# Side-chain substitutions in a nanobody directed at a PqqD family protein

The site on this PqqD family protein, from unclassified Elusimicrobiota, posed a mixed chemical problem. Its helices set carboxylates beside hydrophobic side chains, while neighbouring strands offered tyrosine rings and backbone polar groups. A nanobody had to accommodate both surfaces.

Target sequence: MKIKRNNKLPWRVIDDTVYIVNPASSYLYSLNPLGRRIWDLISKPVTLEFIIDKLYSEYDVDKETLKDDIEEFFRIMGTHHLIAN

Starting nanobody: QVQLQESGGGLVQAGGSLRLSCAASGRTFILYDMGWFRQAPGKEREFVAAVNGNGGNTYYADSVKGRFTISRDNAKNTVFLQMNSLKPEDTAVYYCAGNLLGVFSRSAGGDWYWGKGTQVTVSS

The predicted pose of the binder on its target:
Amino acid sequence: MKIKRNNKLPWRVIDDTVYIVNPASSYLYSLNPLGRRIWDLISKPVTLEFIIDKLYSEYDVDKETLKDDIEEFFRIMGTHHLIAN
Amino acid sequence: QVQLQESGGGLVQAGGSLRLSCAASGRTFILYDMGWFRQAPGKEREFVAAVNGNGGNTYYADSVKGRFTISRDNAKNTVFLQMNSLKPEDTAVYYCAGNLLGVFSRSAGGDWYWGKGTQVTVSS
């Protein structure tokens, strides 16, 4: 199962922050630098495990805690229609 | 789920200062944008301040600009609100909040995780 950006949404990077507009939600979404790293990783379809392993290799964090946070992060992104399967 | 615990609230005279702290646990702190909201009796919870995960960007409600400062210590998983020049209208329960997606919404209606709150009372 692979995750990718919802390519229908306009987005822009300003000062290491990704800003995404979803016209259906009336929200402006911002992804902090770690969230931007995730946004870069899902420019092509990738698995959740690939994302977790990549971030674990790049950040000094507990892997099980990271896994839980990344799973929740993508659940929230899905709720806001920011990703596609 | 992220667990948030506020401290530092209390009673202070107008013109005084307080520093609120919020300890975060159970999650990858740098993934979260952090903020402070407040709620006075009979009012909706309102945005006060926010800081992004790396501490580089801060945001303030107009009513507190120049008086309040948000900061974070990622080594200690802690976010702070330094409140100076306090006014009676700053009286409220202050809530620490975390946002995993980093939604650029300043309303309490977003996807925020909430602490229990700490009371701040400013007497005239």
């Amino acid at each position: 199962m692979k995750i990718k950006r919802n390519n229908k949404l306009p987005w822009r990077v300003i000062d290491d922050t990704v800003y995404i507009v979803n016209p259906a939600s009336s929200y402006l979404y911002s992804l902090n630098p770690l969230g931007r790293r995730i946004w870069d990783l899902i420019s092509k379809p990738v698995t959740l495990e690939f994302i977790i392993d990549k971030l674990y290799s790049e950040y000094d964090v507990d892997k099980e805690t990271l896994k839980d946070d990344i799973e929740e992060f993508f659940r929230i992104m899905g709720t806001h229609h920011l990703i596609a399967n | 789920q992220v667990q948030l615990q506020e401290s530092g609230g209390g009673l202070v005279q107008a013109g005084g200062s307080l520093r609120l702290s919020c300890a975060a646990s159970g999650r990858t702190f740098i993934l979260y944008d952090m903020g402070w909201f407040r709620q006075a009796p009979g009012k909706e919870r309102e945005f006060v301040a926010a800081v992004n995960g790396n501490g580089g960007n801060t945001y303030y409600a107009d009513s507190v600009k120049g008086r309040f400062t948000i900061s974070r210590d990622n080594a200690k998983n802690t976010v702070f609100l330094q409140m100076n020049s306090l006014k009676p209208e700053d009286t409220a329960v202050y809530y620490c909040a975390g946002n995993l997606l980093g939604v650029f919404s300043r309303s309490a209606g977003g996807d925020w995780y909430w602490g229990k709150g700490t009371q701040v009372t400013v007497s005239s």

All structures and binding outcomes were computed, not measured. Residues were numbered sequentially along each chain, without an antibody numbering scheme. Every substitution was made in the binder, and each variant was built on and compared with the reference, the best design so far.

## 1. p.Leu101Asn

With p.Leu101Asn, predicted affinity fell. In CDR3, Leu101 had packed against target Tyr29, Phe73, Ile76, His80 and Leu82. The variant gave no reliable pose, but an amide plausibly suited this largely nonpolar patch poorly.

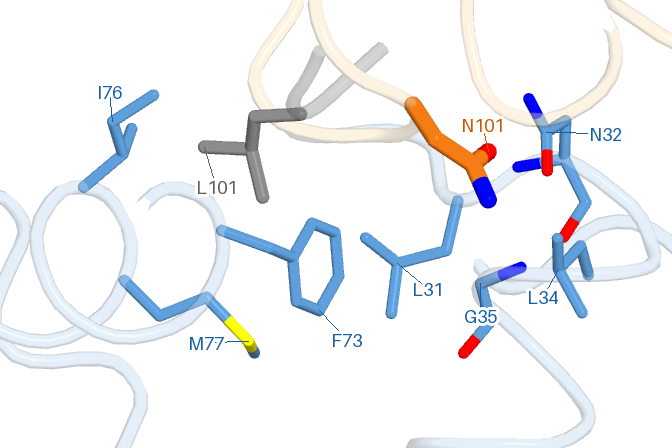
Close-up of p.Leu101Asn on the reference pose near target Phe73 and Ile76, with the old side chain gray, the new orange and target residues blue. Dashes in these pictures mark polar contacts in a single prediction; the description keeps to bonds found in a majority of the models.

## 2. p.Thr28His

The p.Thr28His substitution rendered the binder far less potent in the prediction. In CDR1, Thr28 had packed on target Val61 and Asp69, hydrogen-bonding to the latter through both backbone and hydroxyl. No dependable pose emerged; imidazole may have been unable to reproduce that compact arrangement.

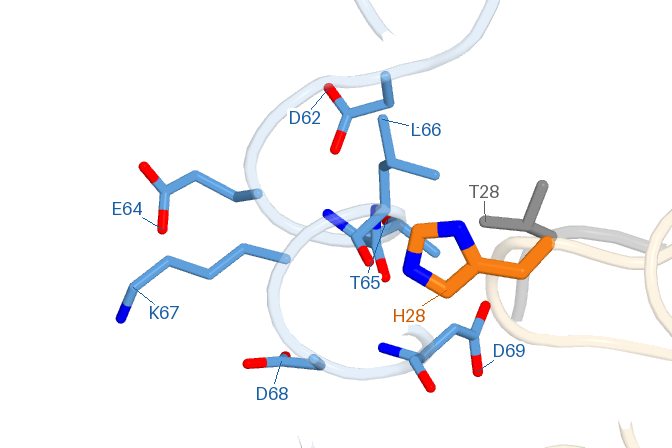
Binder p.Thr28His on the reference pose, near target Thr65, Leu66 and Asp69.

## 3. p.Leu100His and p.Asp111Ile

With p.Leu100His and p.Asp111Ile, the modelled binder gripped the target less well. Leu100 had rested on target Glu72, Phe73 and Ile76, and Asp111 had hydrogen-bonded to target His80. Both CDR3 changes altered polarity, but the pose was uncertain and their effects were inseparable.

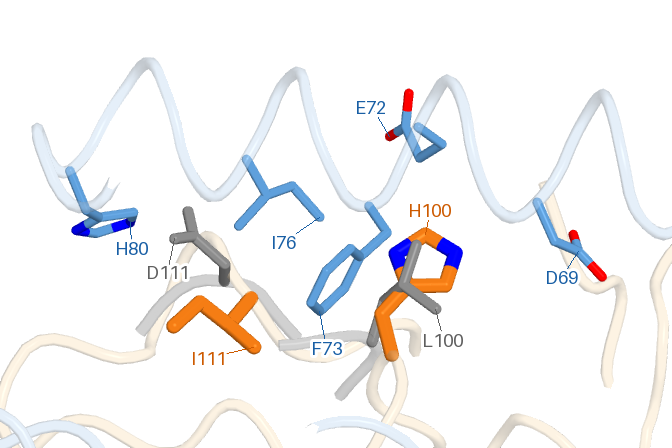
Binder p.Leu100His and p.Asp111Ile, with target Glu72, Phe73, Ile76 and His80.

## 4. p.Thr28Pro and p.Val103Leu

Together, p.Thr28Pro and p.Val103Leu were predicted to disfavor complex formation strongly. No trustworthy pose was obtained. Proline lacks both the hydroxyl and the backbone NH available to Thr28 for bonding target Asp69, although enlarging Val103, which had packed on target Tyr29, could also have contributed.

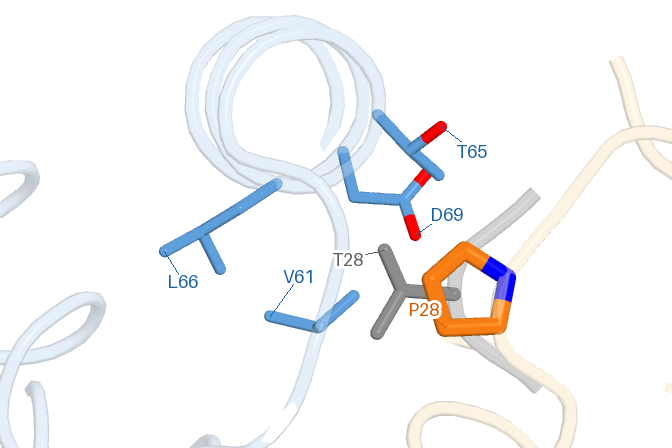
Binder p.Thr28Pro, with target Val61, Thr65, Leu66 and Asp69.

## 5. p.Gly102Gln and p.Phe104Tyr

With p.Gly102Gln and p.Phe104Tyr, modelled association improved, and this variant became the reference. Phe104 had only grazed the target strand. Tyr104 packed along its Leu28, Tyr29 and Ser30, formed a backbone-to-backbone hydrogen bond with Leu28 and hydrogen-bonded to Ser30. Gln102 kept glycine's backbone pairing with target Ser30, while binder Asp111 lost its bond to target His80. Closer strand pairing offered a likely explanation, though neither substitution was tested alone.

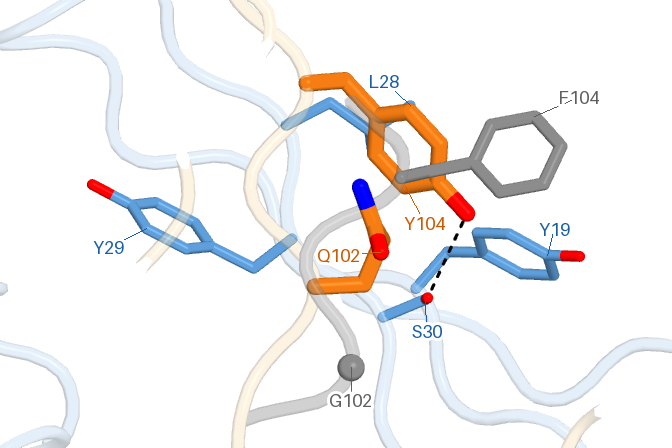
Binder p.Gly102Gln and p.Phe104Tyr beside target Leu28, Tyr29 and Ser30, with the old binder laid onto the new pose.

## 6. p.Asp33Trp

Predicted affinity for the p.Asp33Trp variant went down. In CDR1, Asp33 had hydrogen-bonded to target Asn32, whereas the indole merely brushed target Ser30 and Asn32. A new bond from binder Asn57 to target Thr17 apparently did not compensate.

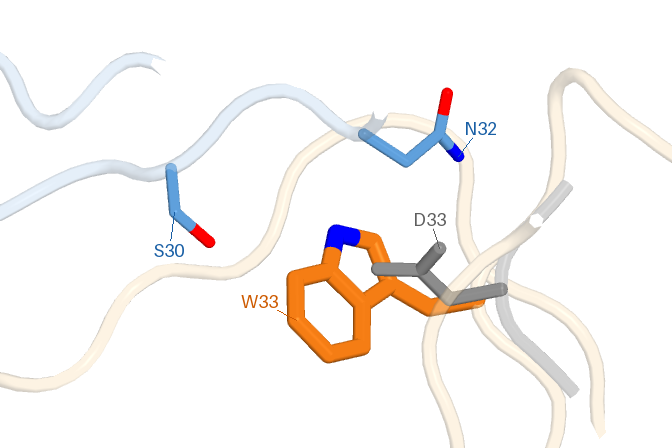
Binder p.Asp33Trp, with target Ser30 and Asn32.

## 7. p.Tyr32Val and p.Asp111Glu

With p.Tyr32Val and p.Asp111Glu, expected affinity dropped sharply, and the pose was unresolved. Binder Tyr32 had packed on and hydrogen-bonded to target Asp69, whereas Asp111 had scarcely reached target His80. Losing the phenol was therefore the likelier, though unproven, cause.

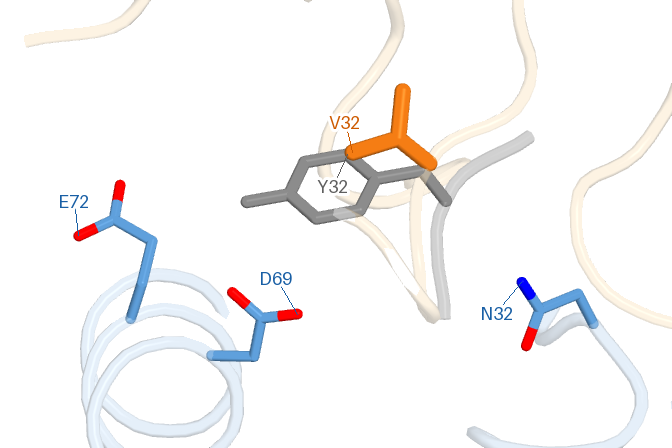
Binder p.Tyr32Val, with target Asn32, Asp69 and Glu72.

## 8. p.Gln102Gly and p.Tyr104Thr

Combining p.Gln102Gly and p.Tyr104Thr rendered the binder less potent in the model. Gly102 and Thr104 each hydrogen-bonded to target Ser30, but their backbone pairing with the strand and the tyrosine's packing were gone. This suggested that a hydroxyl at 104 was insufficient, at least alongside Gly102.

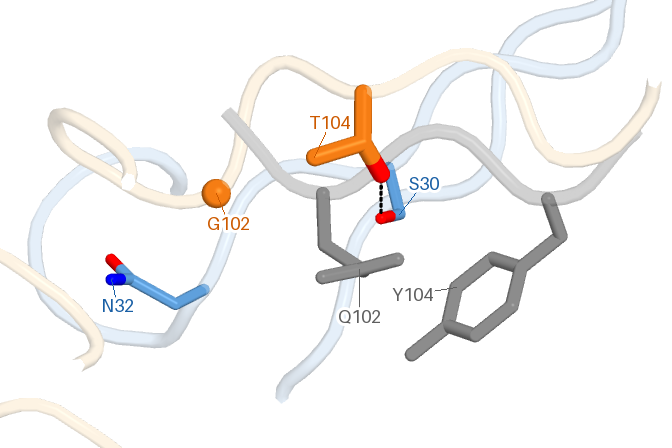
Binder p.Gln102Gly and p.Tyr104Thr near target Ser30 and Asn32, with the old binder laid onto the new pose.

## 9. p.Leu101Gly and p.Asp111Gly

With p.Leu101Gly and p.Asp111Gly, the predicted grip was far weaker. Gly101 formed a backbone bond with target Asn32 but surrendered leucine's hydrophobic packing, and Gly111 lost a marginal contact with target His80. The pose shifted and several CDR1 contacts disappeared, consistent with Leu101 serving as an anchor.

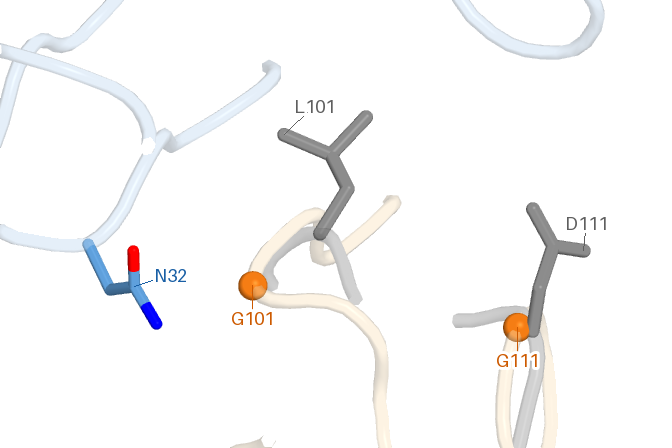
Binder p.Leu101Gly and p.Asp111Gly near target Asn32, with the old binder laid onto the new pose.

## 10. p.Asn54Met and p.Ser105Ile

The pair p.Asn54Met and p.Ser105Ile strongly disfavored the modelled complex. Asn54, in CDR2, had lain against target Pro33, and Ser105 against target Tyr27. Both replacements were larger and nonpolar, but without a credible pose the cause remained open.

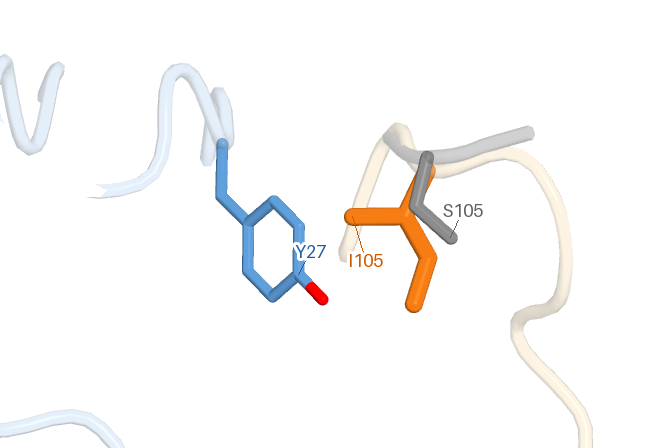
Binder p.Ser105Ile, with target Tyr27.

## 11. p.Leu31Ile and p.Gly53Gln

With p.Leu31Ile and p.Gly53Gln, computed association deteriorated greatly. Binder Ile31 kept leucine's contacts except that with target Phe73. Where Gly53 had barely met target Asn32, Gln53 packed on target Asn32, Pro33 and Leu34 and added hydrogen bonds. However, binder Thr28, Ile30 and Asn54 lost packing, so the new contacts may have displaced established ones.

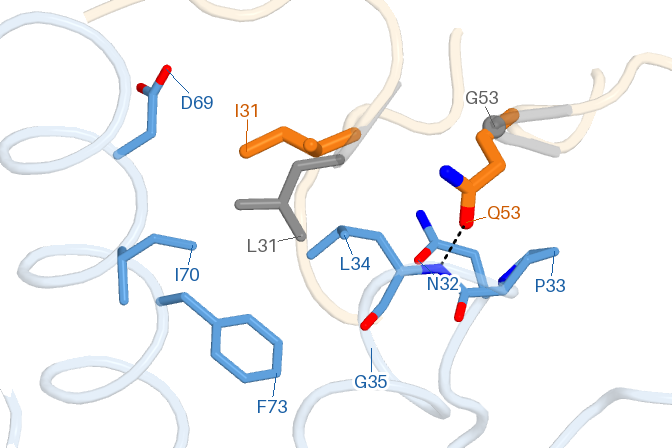
Binder p.Leu31Ile and p.Gly53Gln, with target Asn32, Pro33, Leu34, Asp69 and Phe73.

## 12. p.Ser105Gly and p.Tyr113Asn

Predicted affinity for the variant with p.Ser105Gly and p.Tyr113Asn stayed about the same, and the reference was retained. Gly105 hardly reached target Tyr27, and Asn113 lost tyrosine's hydrogen bond to target Glu72. Both CDR3 contacts thus appeared dispensable.

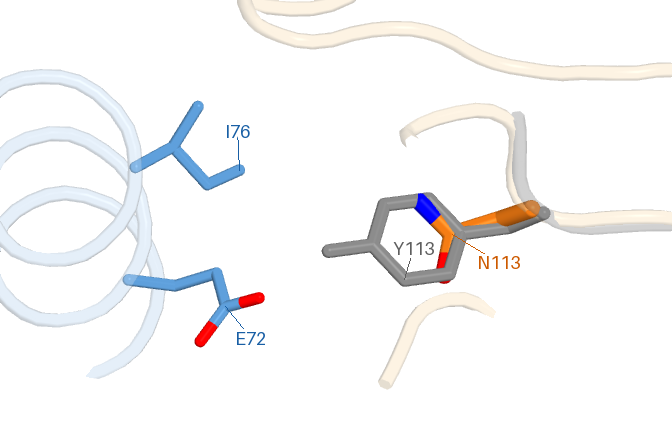
Binder p.Tyr113Asn, with target Glu72 and Ile76.

## 13. p.Arg27Met

With p.Arg27Met, expected affinity rose greatly, and the variant became the reference. In CDR1, Arg27 had packed on target Asp69, though their salt bridge in the starting design had already lapsed. Met27 only skimmed target Thr65 and Asp69. Binder Leu31 lost contact with target Phe73, and binder Tyr113 its bond to target Glu72. These contacts did not explain the gain.

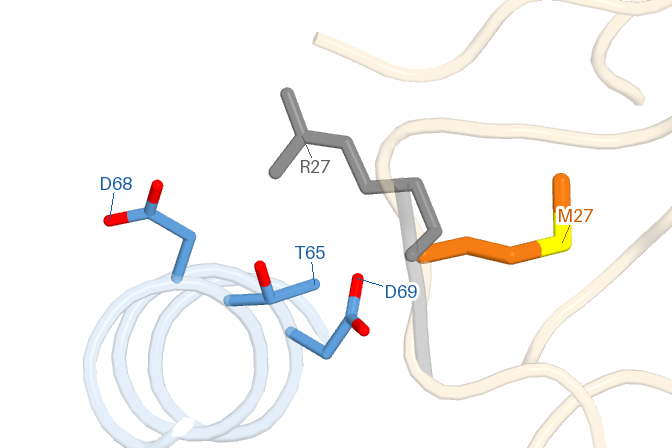
Binder p.Arg27Met, with target Thr65, Asp68 and Asp69.

## 14. p.Ser105Trp and p.Arg106Leu

Together, p.Ser105Trp and p.Arg106Leu rendered the binder less potent in the prediction. Trp105 extended serine's packing on target Tyr27 to Leu28 and bonded to the target Ser26 backbone. Leu106 also reached Tyr27, where arginine had made no stable contact. Yet binder Val103 and Tyr104 lost packing on target His80 and Tyr29, respectively, suggesting that the added bulk disturbed the loop.

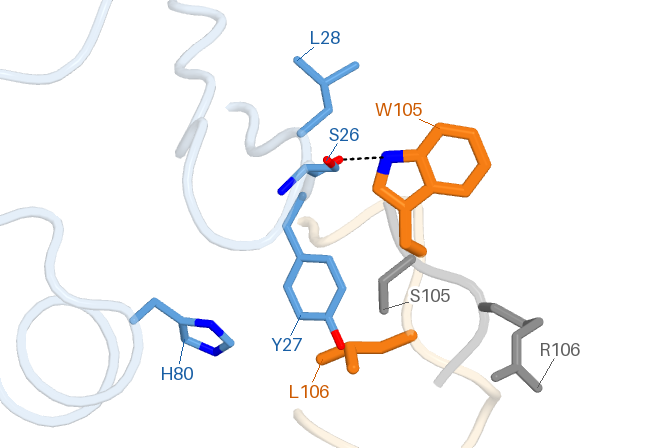
Binder p.Ser105Trp and p.Arg106Leu, with target Ser26, Tyr27, Leu28 and His80.

## 15. p.Arg106Leu

With p.Arg106Leu alone, the modelled grip weakened. Neither residue engaged the target steadily, and binder Asn57 gained a bond to target Thr17, so the contacts left the decline unexplained. Tryptophan was therefore not necessarily responsible for the preceding result.

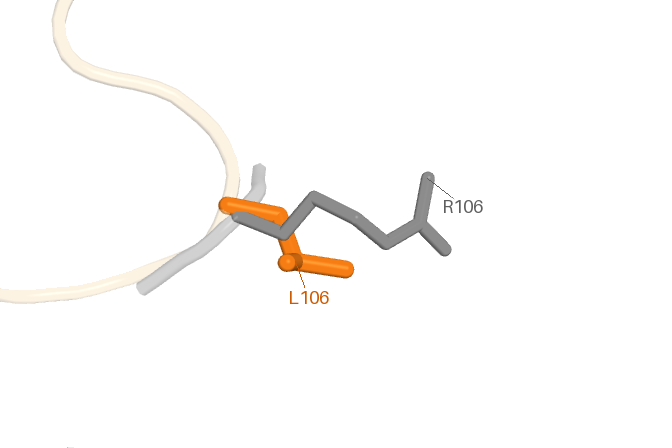
Binder p.Arg106Leu, with no target residue close enough to be drawn.

## 16. p.Arg106Leu and p.Ser107Gly

The pair p.Arg106Leu and p.Ser107Gly left predicted complex formation essentially unaffected, and the reference stood. Gly107 gave up serine's faint contact with target Tyr27, while Leu106 now packed there and binder Tyr104 reached target Tyr19. Glycine's flexibility may have offset the cost of leucine.

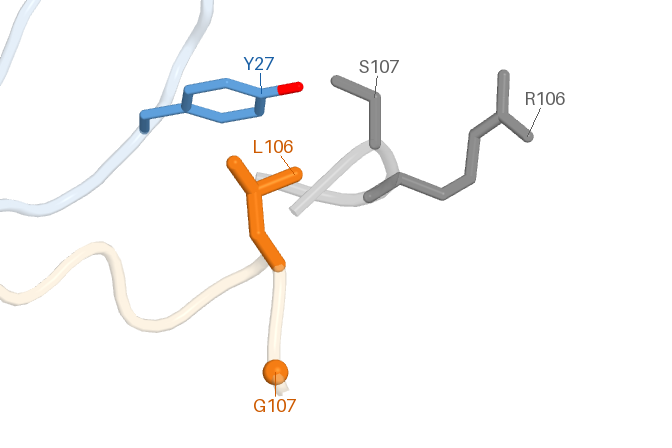
Binder p.Arg106Leu and p.Ser107Gly near target Tyr27, with the old binder laid onto the new pose.

## 17. p.Asp33Asn and p.Gly55Glu

With p.Asp33Asn and p.Gly55Glu, computed association improved, and both were carried forward. Asn33 preserved the hydrogen bond to target Asn32 without a charge, while Glu55 in CDR2, like glycine, made no lasting contact. Binder Ile30 gained a backbone bond to target Asn32, and binder Leu31 regained target Phe73. CDR1 appeared better seated, but neither substitution could be credited alone.

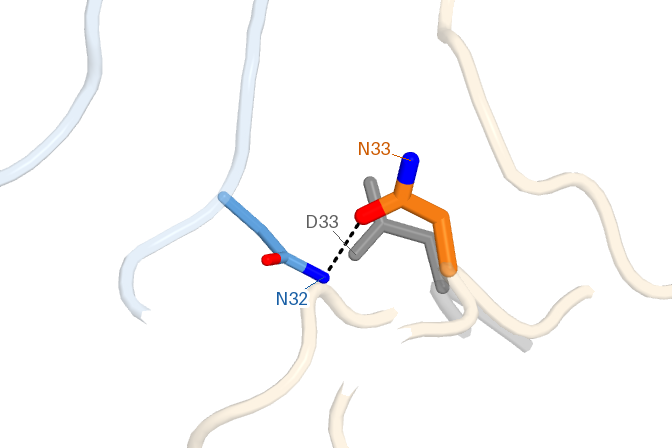
Binder p.Asp33Asn, with target Asn32.

## The best design and the target's preferences

The best design carried p.Arg27Met, p.Asp33Asn, p.Gly55Glu, p.Gly102Gln and p.Phe104Tyr. Its interface was modelled with confidence, and its predicted binding far surpassed that of the starting nanobody.

Final nanobody: QVQLQESGGGLVQAGGSLRLSCAASGMTFILYNMGWFRQAPGKEREFVAAVNGNEGNTYYADSVKGRFTISRDNAKNTVFLQMNSLKPEDTAVYYCAGNLLQVYSRSAGGDWYWGKGTQVTVSS

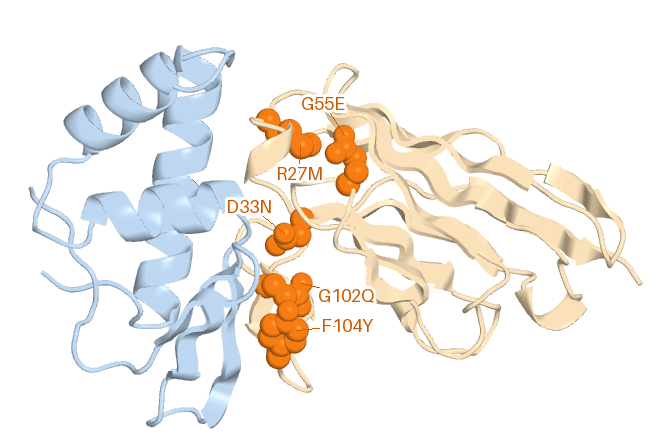
The final complex, with the target pale blue, the binder pale orange and side chains differing from the start as orange spheres.

In CDR1, the predictions favored hydroxyl-bearing Thr28 and Tyr32 around target Asp69, aliphatic Ile30 and Leu31 against target Leu34, and a small polar residue at 33 for target Asn32. Methionine was preferred to arginine at binder position 27, despite the nearby carboxylates.

In CDR3, they favored leucines at 100 and 101 over the hydrophobic patch around target Ile76, with Val103 against the target's strand tyrosines. Gln102 and Tyr104 together supplied backbone pairing and aromatic packing along target Leu28 to Ser30.

The predictions argued against making positions 100 and 101 polar, removing the side chain at 101, replacing Thr28 or Tyr32, and adding bulk at 33, 53 or 105, although much of this evidence came from paired substitutions. Leucine alone at 106 was also disfavored. Extra peripheral contacts offered no predicted advantage when they came at the expense of the central ones.